# Side-chain swaps in a minibinder against a bacterial glycosyl transferase

The binder covered a mostly helical patch of a bacterial glycosyl transferase, where leucine, methionine and alanine side chains lay among charged and polar ones. All structures and binding outcomes here were computed, and none came from an assay.

Target sequence: MEEALWKDRLLSVIIPCYNEEKLILDLVMSVLASPVPNKEIIVIDDGSTDGTVHILREAVESLVTKVVYCQENRGKGAAIRRGIAEASGDVIIIQDADFEYSPDFYPQVVEPVLRGQAEACYGSRFAKTRWIKGAYVCNIFANWFLTWLSNCFTGYQLTDMETCFKAVRRDILQSLTLEQERFGIEPEITAKLAKAGCHIVEVPIDYAPRCKSSGKKIGFKDGLQAIACIWKYR

Starting binder, 85 residues: DDGPFLIGLNRFKERDKEGLVRLIMYIMLDGKTLKVYLVNANKKQILAQIEVELTEEEAKRIVKEAKEIPEELFERYLRKLREAQ

Predicted starting complex, target first:
């Protein structure tokens, strides 16, 4: 870890959270333990209805910079948009609360943006391999297809457009007028980075599931929404 | 599914050269792995952490009997955390 690179630099970690009472505390601990020395952690509760709010108030607020409690569930995209607005760091990264992506990879994903190699860096699950053991086969094919379709319109050559691990310069990300409230936020961000003339680099991330999480299935309606968003923002 | 569970959360204060520091010990169980963190709540910083692998019987007993950590057990964990540094 190059501490000189992080001198006077801050990473904003945005954690959208909905009904994650079992995982949210352990996730926040892993973010705190990550090898990035200077970070702010912003948790956005998207109107949870289980014990999530209780554990956020009792255990998590002492660990993070800010917790925002939304009145109702509006979707992951809405939570991400709120977190972007609250961020004050130099680079923003999105961290899902479900442990599919390890905070141990923050340096690899964030440092290319800090070094000025690109305005955004995506952690790709597929940069080294086409297959991920333990992942649903339909999710792999859906991700490949959606990424290919996005590349056709944006001109990028990405391998994993749907990745959660998007590190983007804060000033650029906050300048985008984002409007998707749910699953379509990922293609929207990518399309609007392309329209802004931004470069995106990809780095490989090790996704070696220990059968602890099988990932979430992409529903047929979610896939159609992603296609519609890719088309809408072409 | 076996966790992670929050087994205990103990707050206390200590004085250092910069004034009073709020410390929090988090005790968590993930499957058979006991995770203990000592956190500086002012700086949002993990000061020490230990992971201990338990037997299945030990993990089940802890889940069944989980309540406030007795003071003498708390002091034992704190000493082990300091020694692991």
């Amino acid at each position: 870890m190059e501490e000189a690179l992080w001198k006077d630099r801050l990473l904003s970690v945005i954690i959208p959270c909905y009904n994650e009472e079992k995982l949210i505390l352990d996730l926040v601990m892993s973010v705190l333990a990550s090898p990035v020395p200077n970070k702010e952690i912003i948790v956005i509760d998207d109107g949870s209805t289980d014990g999530t709010v209780h554990i956020l108030r009792e255990a998590v607020e002492s660990l993070v910079t800010k917790v925002v409690y939304c009145q109702e569930n509006r979707g992951k995209g809405a939570a991400i948009r709120r977190g972007i607005a609250e961020a004050s760091g130099d680079v923003i990264i999105i961290q899902d609360a479900d442990f599919e992506y390890s905070p141990d990879f923050y340096p690899q994903v964030v440092e290319p943006v800090l070094r000025g190699q690109a305005e955004a860096c995506y952690g790709s699950r597929f940069a080294k391999t086409r297959w991920i053991k333990g992942a649903y086969v339909c999710n792999i094919f859906a991700n490949w297809f959606l990424t290919w379709l996005s590349n056709c319109f944006t001109g990028y050559q990405l391998t994993d457009m749907e990745t959660c691990f998007k590190a983007v310069r804060r000033d650029i990300l906050q300048s985008l007028t984002l409007e998707q409230e749910r699953f379509g936020i990922e293609p929207e961000i990518t399309a609007k980075l392309a329209k802004a003339g931004c470069h995106i680099v990809e780095v490989p991330i090790d996704y070696a599931p220990r059968c602890k999480s099988s990932g979430k299935k992409i529903g047929f309606k979610d896939g159609l929404q992603a296609i519609a968003c890719i088309w809408k923002y072409r | 599914d076996d966790g992670p569970f929050l087994i205990g959360l103990n707050r206390f204060k200590e004085r250092d050269k910069e004034g009073l520091v709020r410390l929090i010990m988090y005790i968590m169980l993930d499957g058979k792995t006991l995770k203990v963190y000592l956190v500086n709540a002012n700086k949002k910083q993990i000061l020490a952490q230990i992971e201990v692998e338990l037997t299945e019987e030990e993990a089940k007993r802890i889940v069944k009997e989980a309540k406030e950590i007795p003071e003498e057990l708390f002091e034992r964990y704190l000493r082990k955390l300091r020694e692991a540094q």

The binder's strands lay across target L25, M29, L32, A33, A59 and L63, with polar links to target D26, E58 and S62. Each mutant was compared with the parent, the best design up to that point. Residues belong to the binder unless labelled as the target's.

## 1. Positions 37 and 44

Y to I at position 37 and K to I at position 44 gave a large predicted loss. In the parent, Y37 rested on target M29, while K44 lay against target S62 and L63 and hydrogen-bonded to that serine's backbone. Isoleucine's side chain cannot make such a bond, a possible cause, but the mutant could not be placed reliably and was dropped.

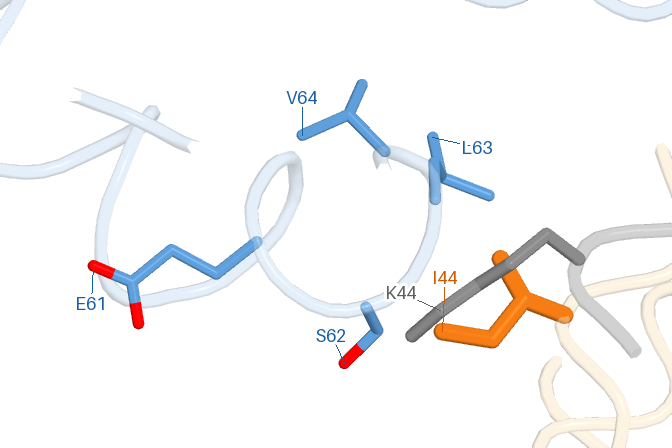
K to I at position 44, overlaid on the parent's pose, with the old side chain gray, the new one orange and target E61, S62, L63 and V64 blue. Dashes in these pictures mark polar contacts in a single prediction; the description keeps to bonds found in a majority of the models.

## 2. Positions 11 and 26

With R to F at position 11 and Y to H at position 26, the mutant scored far below the parent. R11 had hydrogen-bonded to the backbone of target E58. Y26 had bonded to the backbone of target A59 while covering target L25, M29 and L63. No dependable pose emerged, perhaps because these anchors were disturbed. The parent stayed.

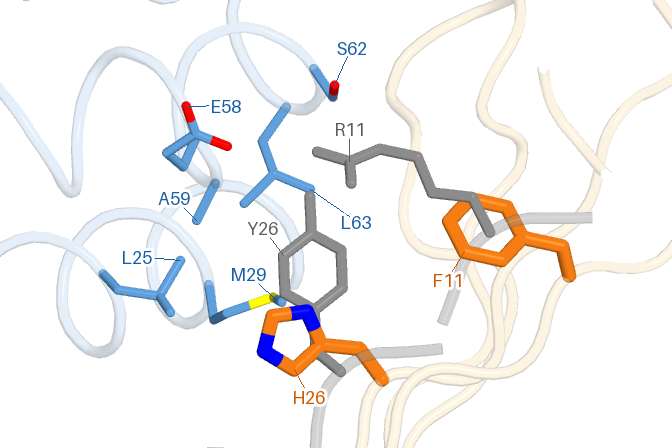
The swaps at 11 and 26 on the parent's pose, with target L25, M29, E58, A59 and L63.

## 3. Positions 30 and 69

D to L at position 30 and I to N at position 69 gave a large predicted gain. D30 had formed a salt bridge with target K212 but sat near the equally negative target D26. L30 packed against that aspartate, so relief of repulsion plausibly outweighed the lost bridge. Position 69 made no lasting contact either way, though neither swap was tested alone.

Elsewhere, F5 gained contact with target K22 and I55, and R11 hydrogen-bonded to target S62, against which K44 stopped packing. This mutant became the parent.

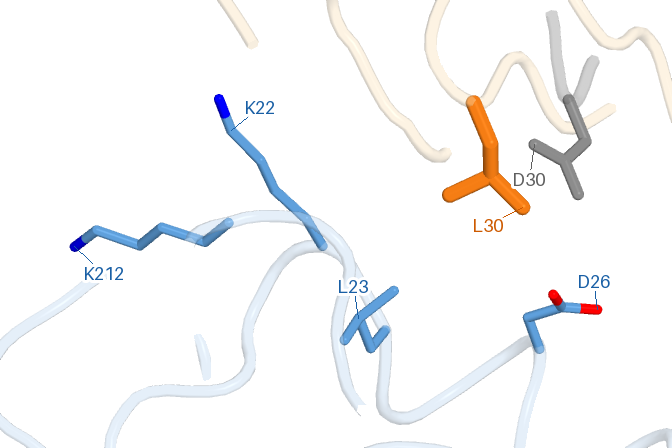
D to L at position 30, with target K22, L23, D26 and K212.

## 4. Positions 5 and 46

F to A at position 5 and I to V at position 46 were predicted to weaken binding greatly. F5 had reached target E21, K22 and I55, whereas alanine only grazed the lysine. V46 kept target L32 and A33 but lost target M29. Both smaller side chains probably buried less surface, and neither was kept.

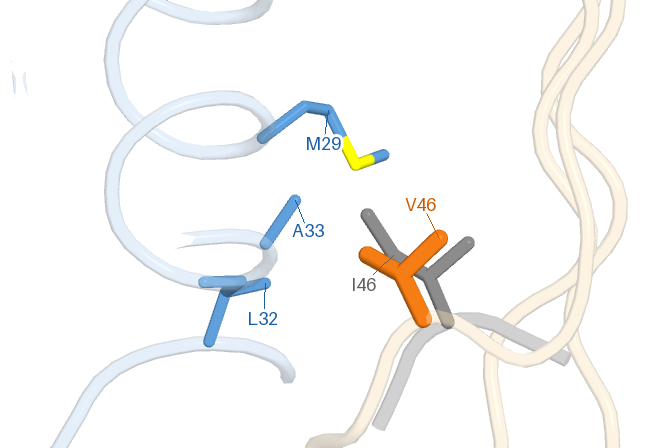
I to V at position 46, with target M29, L32 and A33.

## 5. Positions 2 and 35

D to W at position 2 and K to V at position 35 made binding less likely, by the model. D2 had brushed target K22, and tryptophan found no stable partner. Valine gave up K35's packing and salt bridge with target D26, which may explain the loss. The parent was retained.

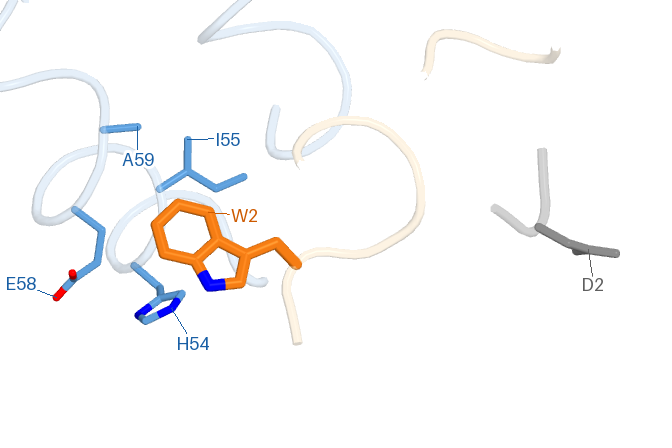
D to W at position 2, with the parent laid onto the mutant's pose, near target H54, I55, E58 and A59.

## 6. Positions 42 and 52

The mutant with N to D at position 42 and V to E at position 52 scored below the parent and was discarded. Neither site engaged the target before or after. However, L6 lost target L25, L30 lost target D26, and K44's bond to target S62 disappeared. The added negative charge may have acted indirectly.

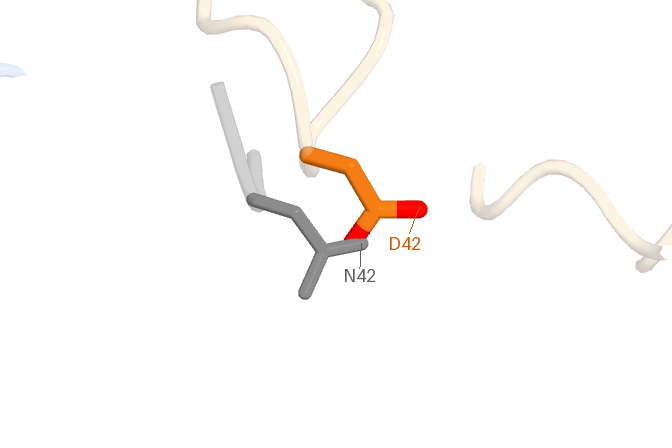
N to D at position 42, with no target residue close enough to draw.

## 7. Positions 2 and 44

D to W at position 2, paired with K to T at position 44, brought a predicted loss. Here W2 lay against target H54 and E58. T44 touched target L32 and L63 but lacked lysine's contact with target V64 and its bond to the target S62 backbone. The new packing apparently did not compensate, and the parent stood.

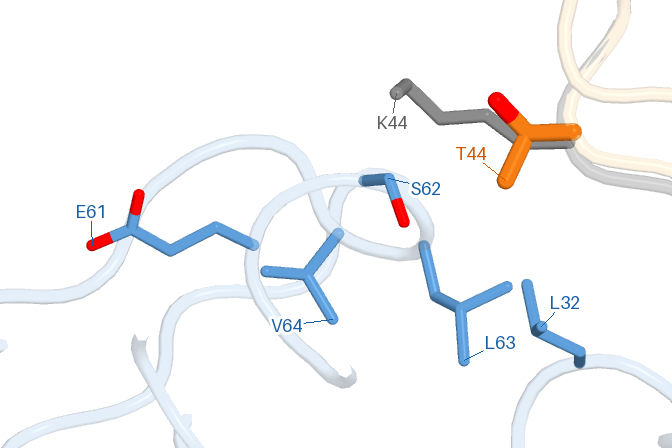
K to T at position 44, with target L32, S62, L63 and V64.

## 8. Positions 6 and 37

L to Q at position 6 and Y to F at position 37 left the design far less likely to bind, by the model. L6 had contacted target L25 and I55, and Y37 target M29. A polar amide may suit that greasy spot poorly, though the missing tyrosine hydroxyl could also have mattered. The mutant had no trustworthy pose and was set aside.

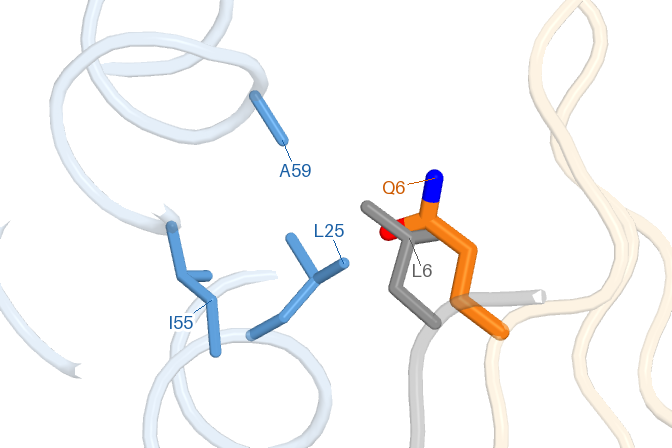
L to Q at position 6, with target L25, I55 and A59.

## 9. Positions 52 and 61

The mutant with V to K at position 52 and R to K at position 61 scored above the parent and replaced it. Position 52, on a strand, and position 61, on a helix, held no persistent target contact in either design. The contacts did not explain the gain.

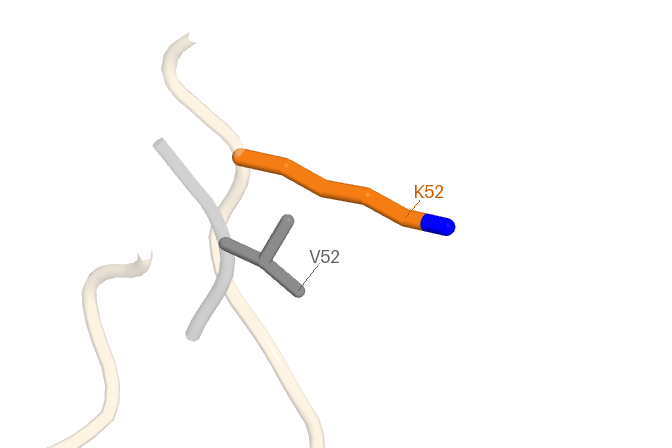
V to K at position 52, with no target residue within drawing range.

## 10. Positions 28 and 44

M to Q at position 28 and K to E at position 44 were predicted to weaken binding sharply, and both were rejected. M28 had covered target L25 and D26, and glutamine is more polar. Glutamate cannot donate lysine's hydrogen bond to the target S62 backbone. Either change might explain why the mutant's placement was uncertain.

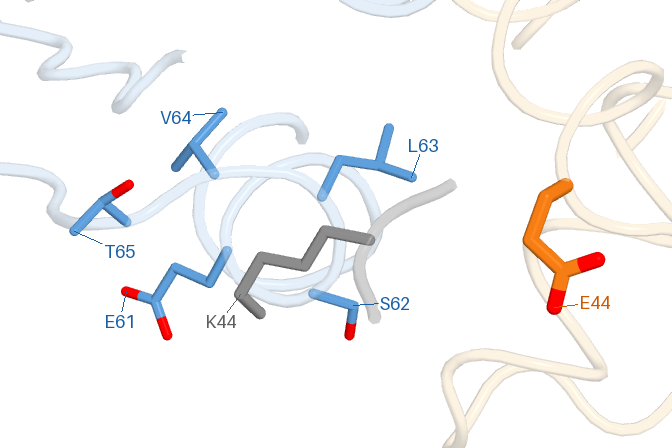
K to E at position 44 on the parent's pose, with target E61 through T65.

## 11. Positions 2 and 41

D to E at position 2 and A to Y at position 41 produced a large predicted loss. In this parent, D2 formed a salt bridge with target K22, and A41 just reached target S62. Tyrosine may have crowded that loop, but there was no reliable pose to confirm it. Neither swap was kept.

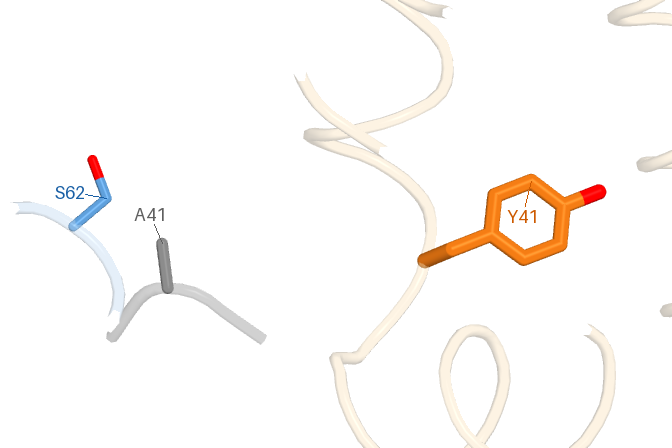
A to Y at position 41 on the parent's pose, beside target S62.

## 12. Positions 6 and 26

After L to D at position 6 and Y to F at position 26, the design scored far below the parent. Aspartate put a charge where leucine had met target L25, and phenylalanine lacked the hydroxyl that presumably bonded to the target A59 backbone. Both were plausible costs. The mutant could not be positioned convincingly and was dropped.

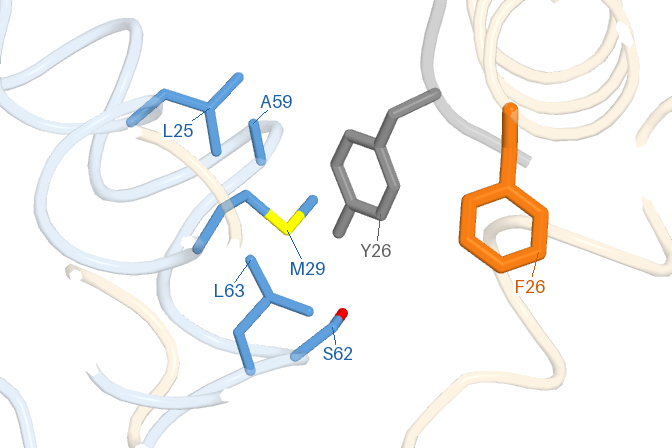
Y to F at position 26 on the parent's pose, with target L25, M29, A59 and L63.

## 13. Positions 17 and 25

K to E at position 17 and M to V at position 25 were predicted to strengthen binding. Neither the loop site at 17 nor the strand site at 25 consistently touched the target, so contacts offered no explanation. Valine favors strands and might have steadied the one bearing Y26. Both swaps were carried forward.

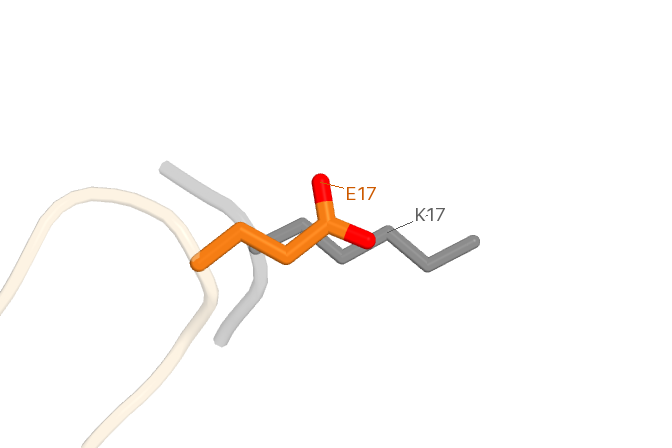
K to E at position 17, with no target residue near enough to show.

## 14. Positions 37 and 41

Y to V at position 37 and A to Y at position 41 made binding much less likely, by the model. Valine may have been too short to replace Y37 on target M29, while tyrosine again added bulk near target S62. The binding pose was unresolved, and the parent remained.

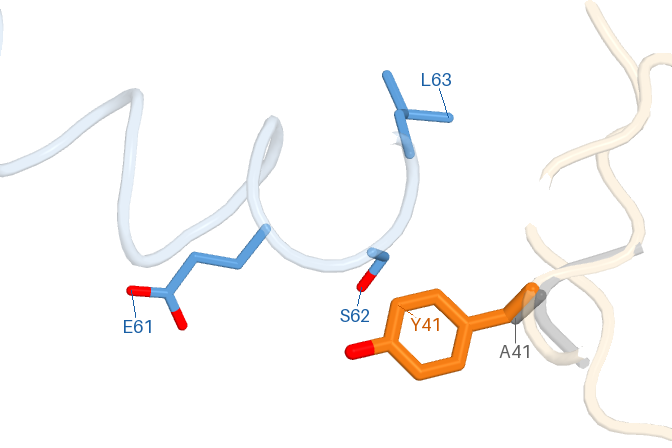
A to Y at position 41 on the parent's pose, with target E61, S62 and L63.

## 15. Positions 11 and 41

R to K at position 11 and A to R at position 41 led to a steep predicted loss. Lysine kept the charge but may not have reproduced arginine's bond to the target E58 backbone. Position 41 again grew beside target S62, though it was never changed alone. The mutant lacked a credible pose and was discarded.

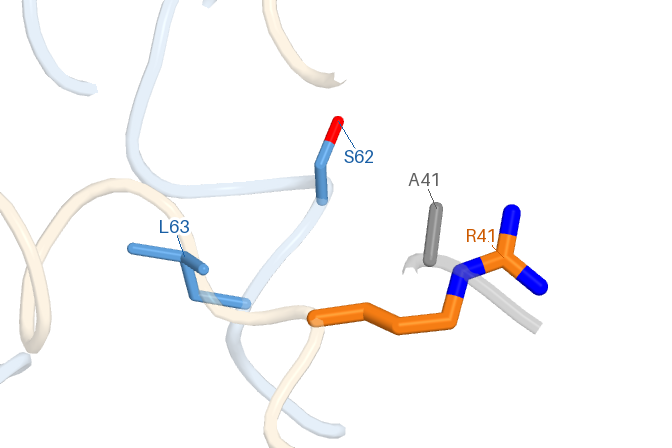
A to R at position 41 on the parent's pose, with target S62 and L63.

## 16. Positions 9 and 22

With L to P at position 9 and R to E at position 22, the mutant scored below the parent. L9 had skimmed target E58, and P9 sat against target A59. Position 22 had no regular target partner in either form. Proline lacks a backbone NH and may have disturbed the strand despite its new contact. The parent stayed.

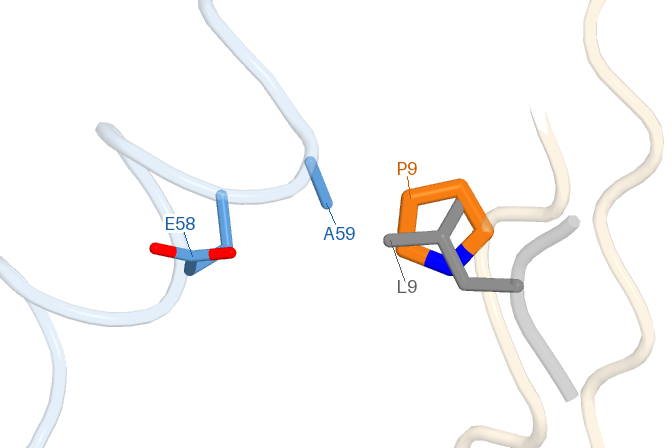
L to P at position 9, with target E58 and A59.

## 17. Positions 4 and 39

P to T at position 4 and V to A at position 39 were predicted to weaken binding severely. P4 had leaned on target K22 and L23, and V39 on target L63. A looser loop and thinner hydrophobic cover were possible causes, although the mutant's pose remained uncertain. It was not kept.

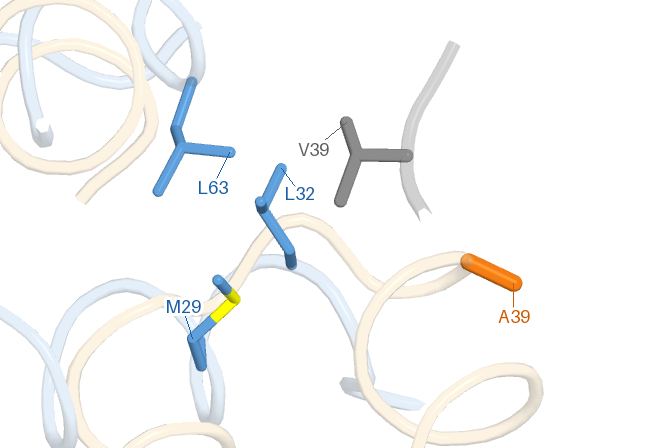
V to A at position 39 on the parent's pose, with target M29, L32 and L63.

## 18. Positions 6 and 9

L to I at position 6 and L to S at position 9 resulted in a large predicted loss. I6 held target L25 and added target I55, while S9, like leucine, only grazed target E58. R11, however, lost its bond to that glutamate's backbone, suggesting that the swaps had shifted their shared strand. The parent was retained.

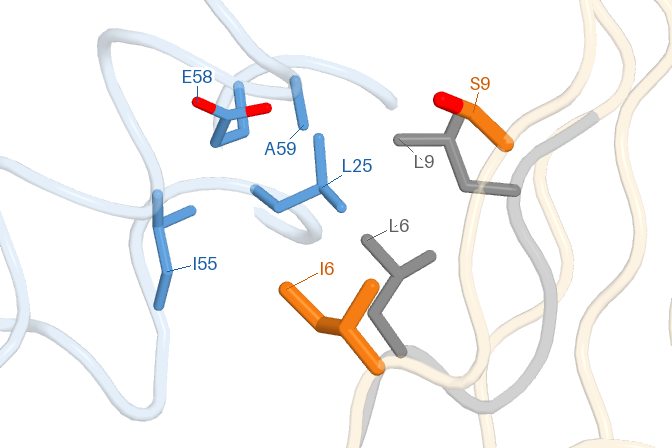
The swaps at 6 and 9, with target L25, I55, E58 and A59.

## The best design and what the predictions favor

Mutant 13 was the best overall and scored far above the start. It carried the new residues E17, V25, L30, K52, K61 and N69, of which only L30 steadily contacted the target in a confidently modelled interface.

Final sequence: DDGPFLIGLNRFKERDEEGLVRLIVYIMLLGKTLKVYLVNANKKQILAQIEKELTEEEAKKIVKEAKENPEELFERYLRKLREAQ

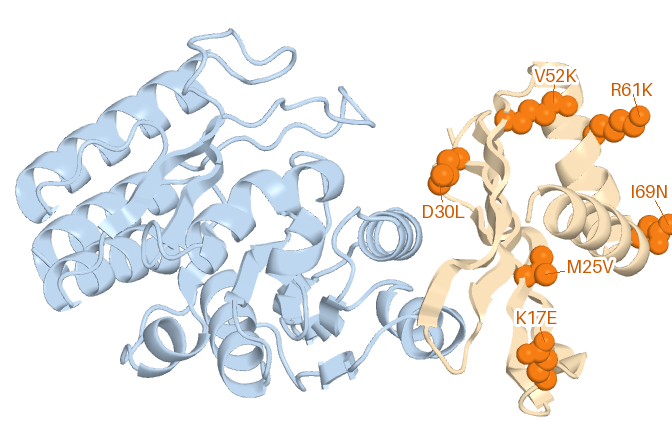
The whole final complex, with the target pale blue, the binder pale orange and side chains that differ from the start as orange spheres.

Because swaps came in pairs, preferences at single positions are inferences. The predictions favor broad nonpolar cover: L6 and M28 on target L25, Y26 across target L25, M29, A59 and L63, Y37 on target M29, V39 on target L63, I46 on target L32 and A33, and P4 on target K22 and L23. They also favor hydrogen-bond donors that reach the target backbone, with R11, Y26 and K44 meeting target E58, A59 and S62, respectively. Beside target D26, they favor positive K35 and uncharged L30.

They disfavor acidic side chains at 30 or 44, polar ones at 6 or 28, bulk at 41, proline or serine at 9, and smaller side chains at 5, 37, 39 or 46.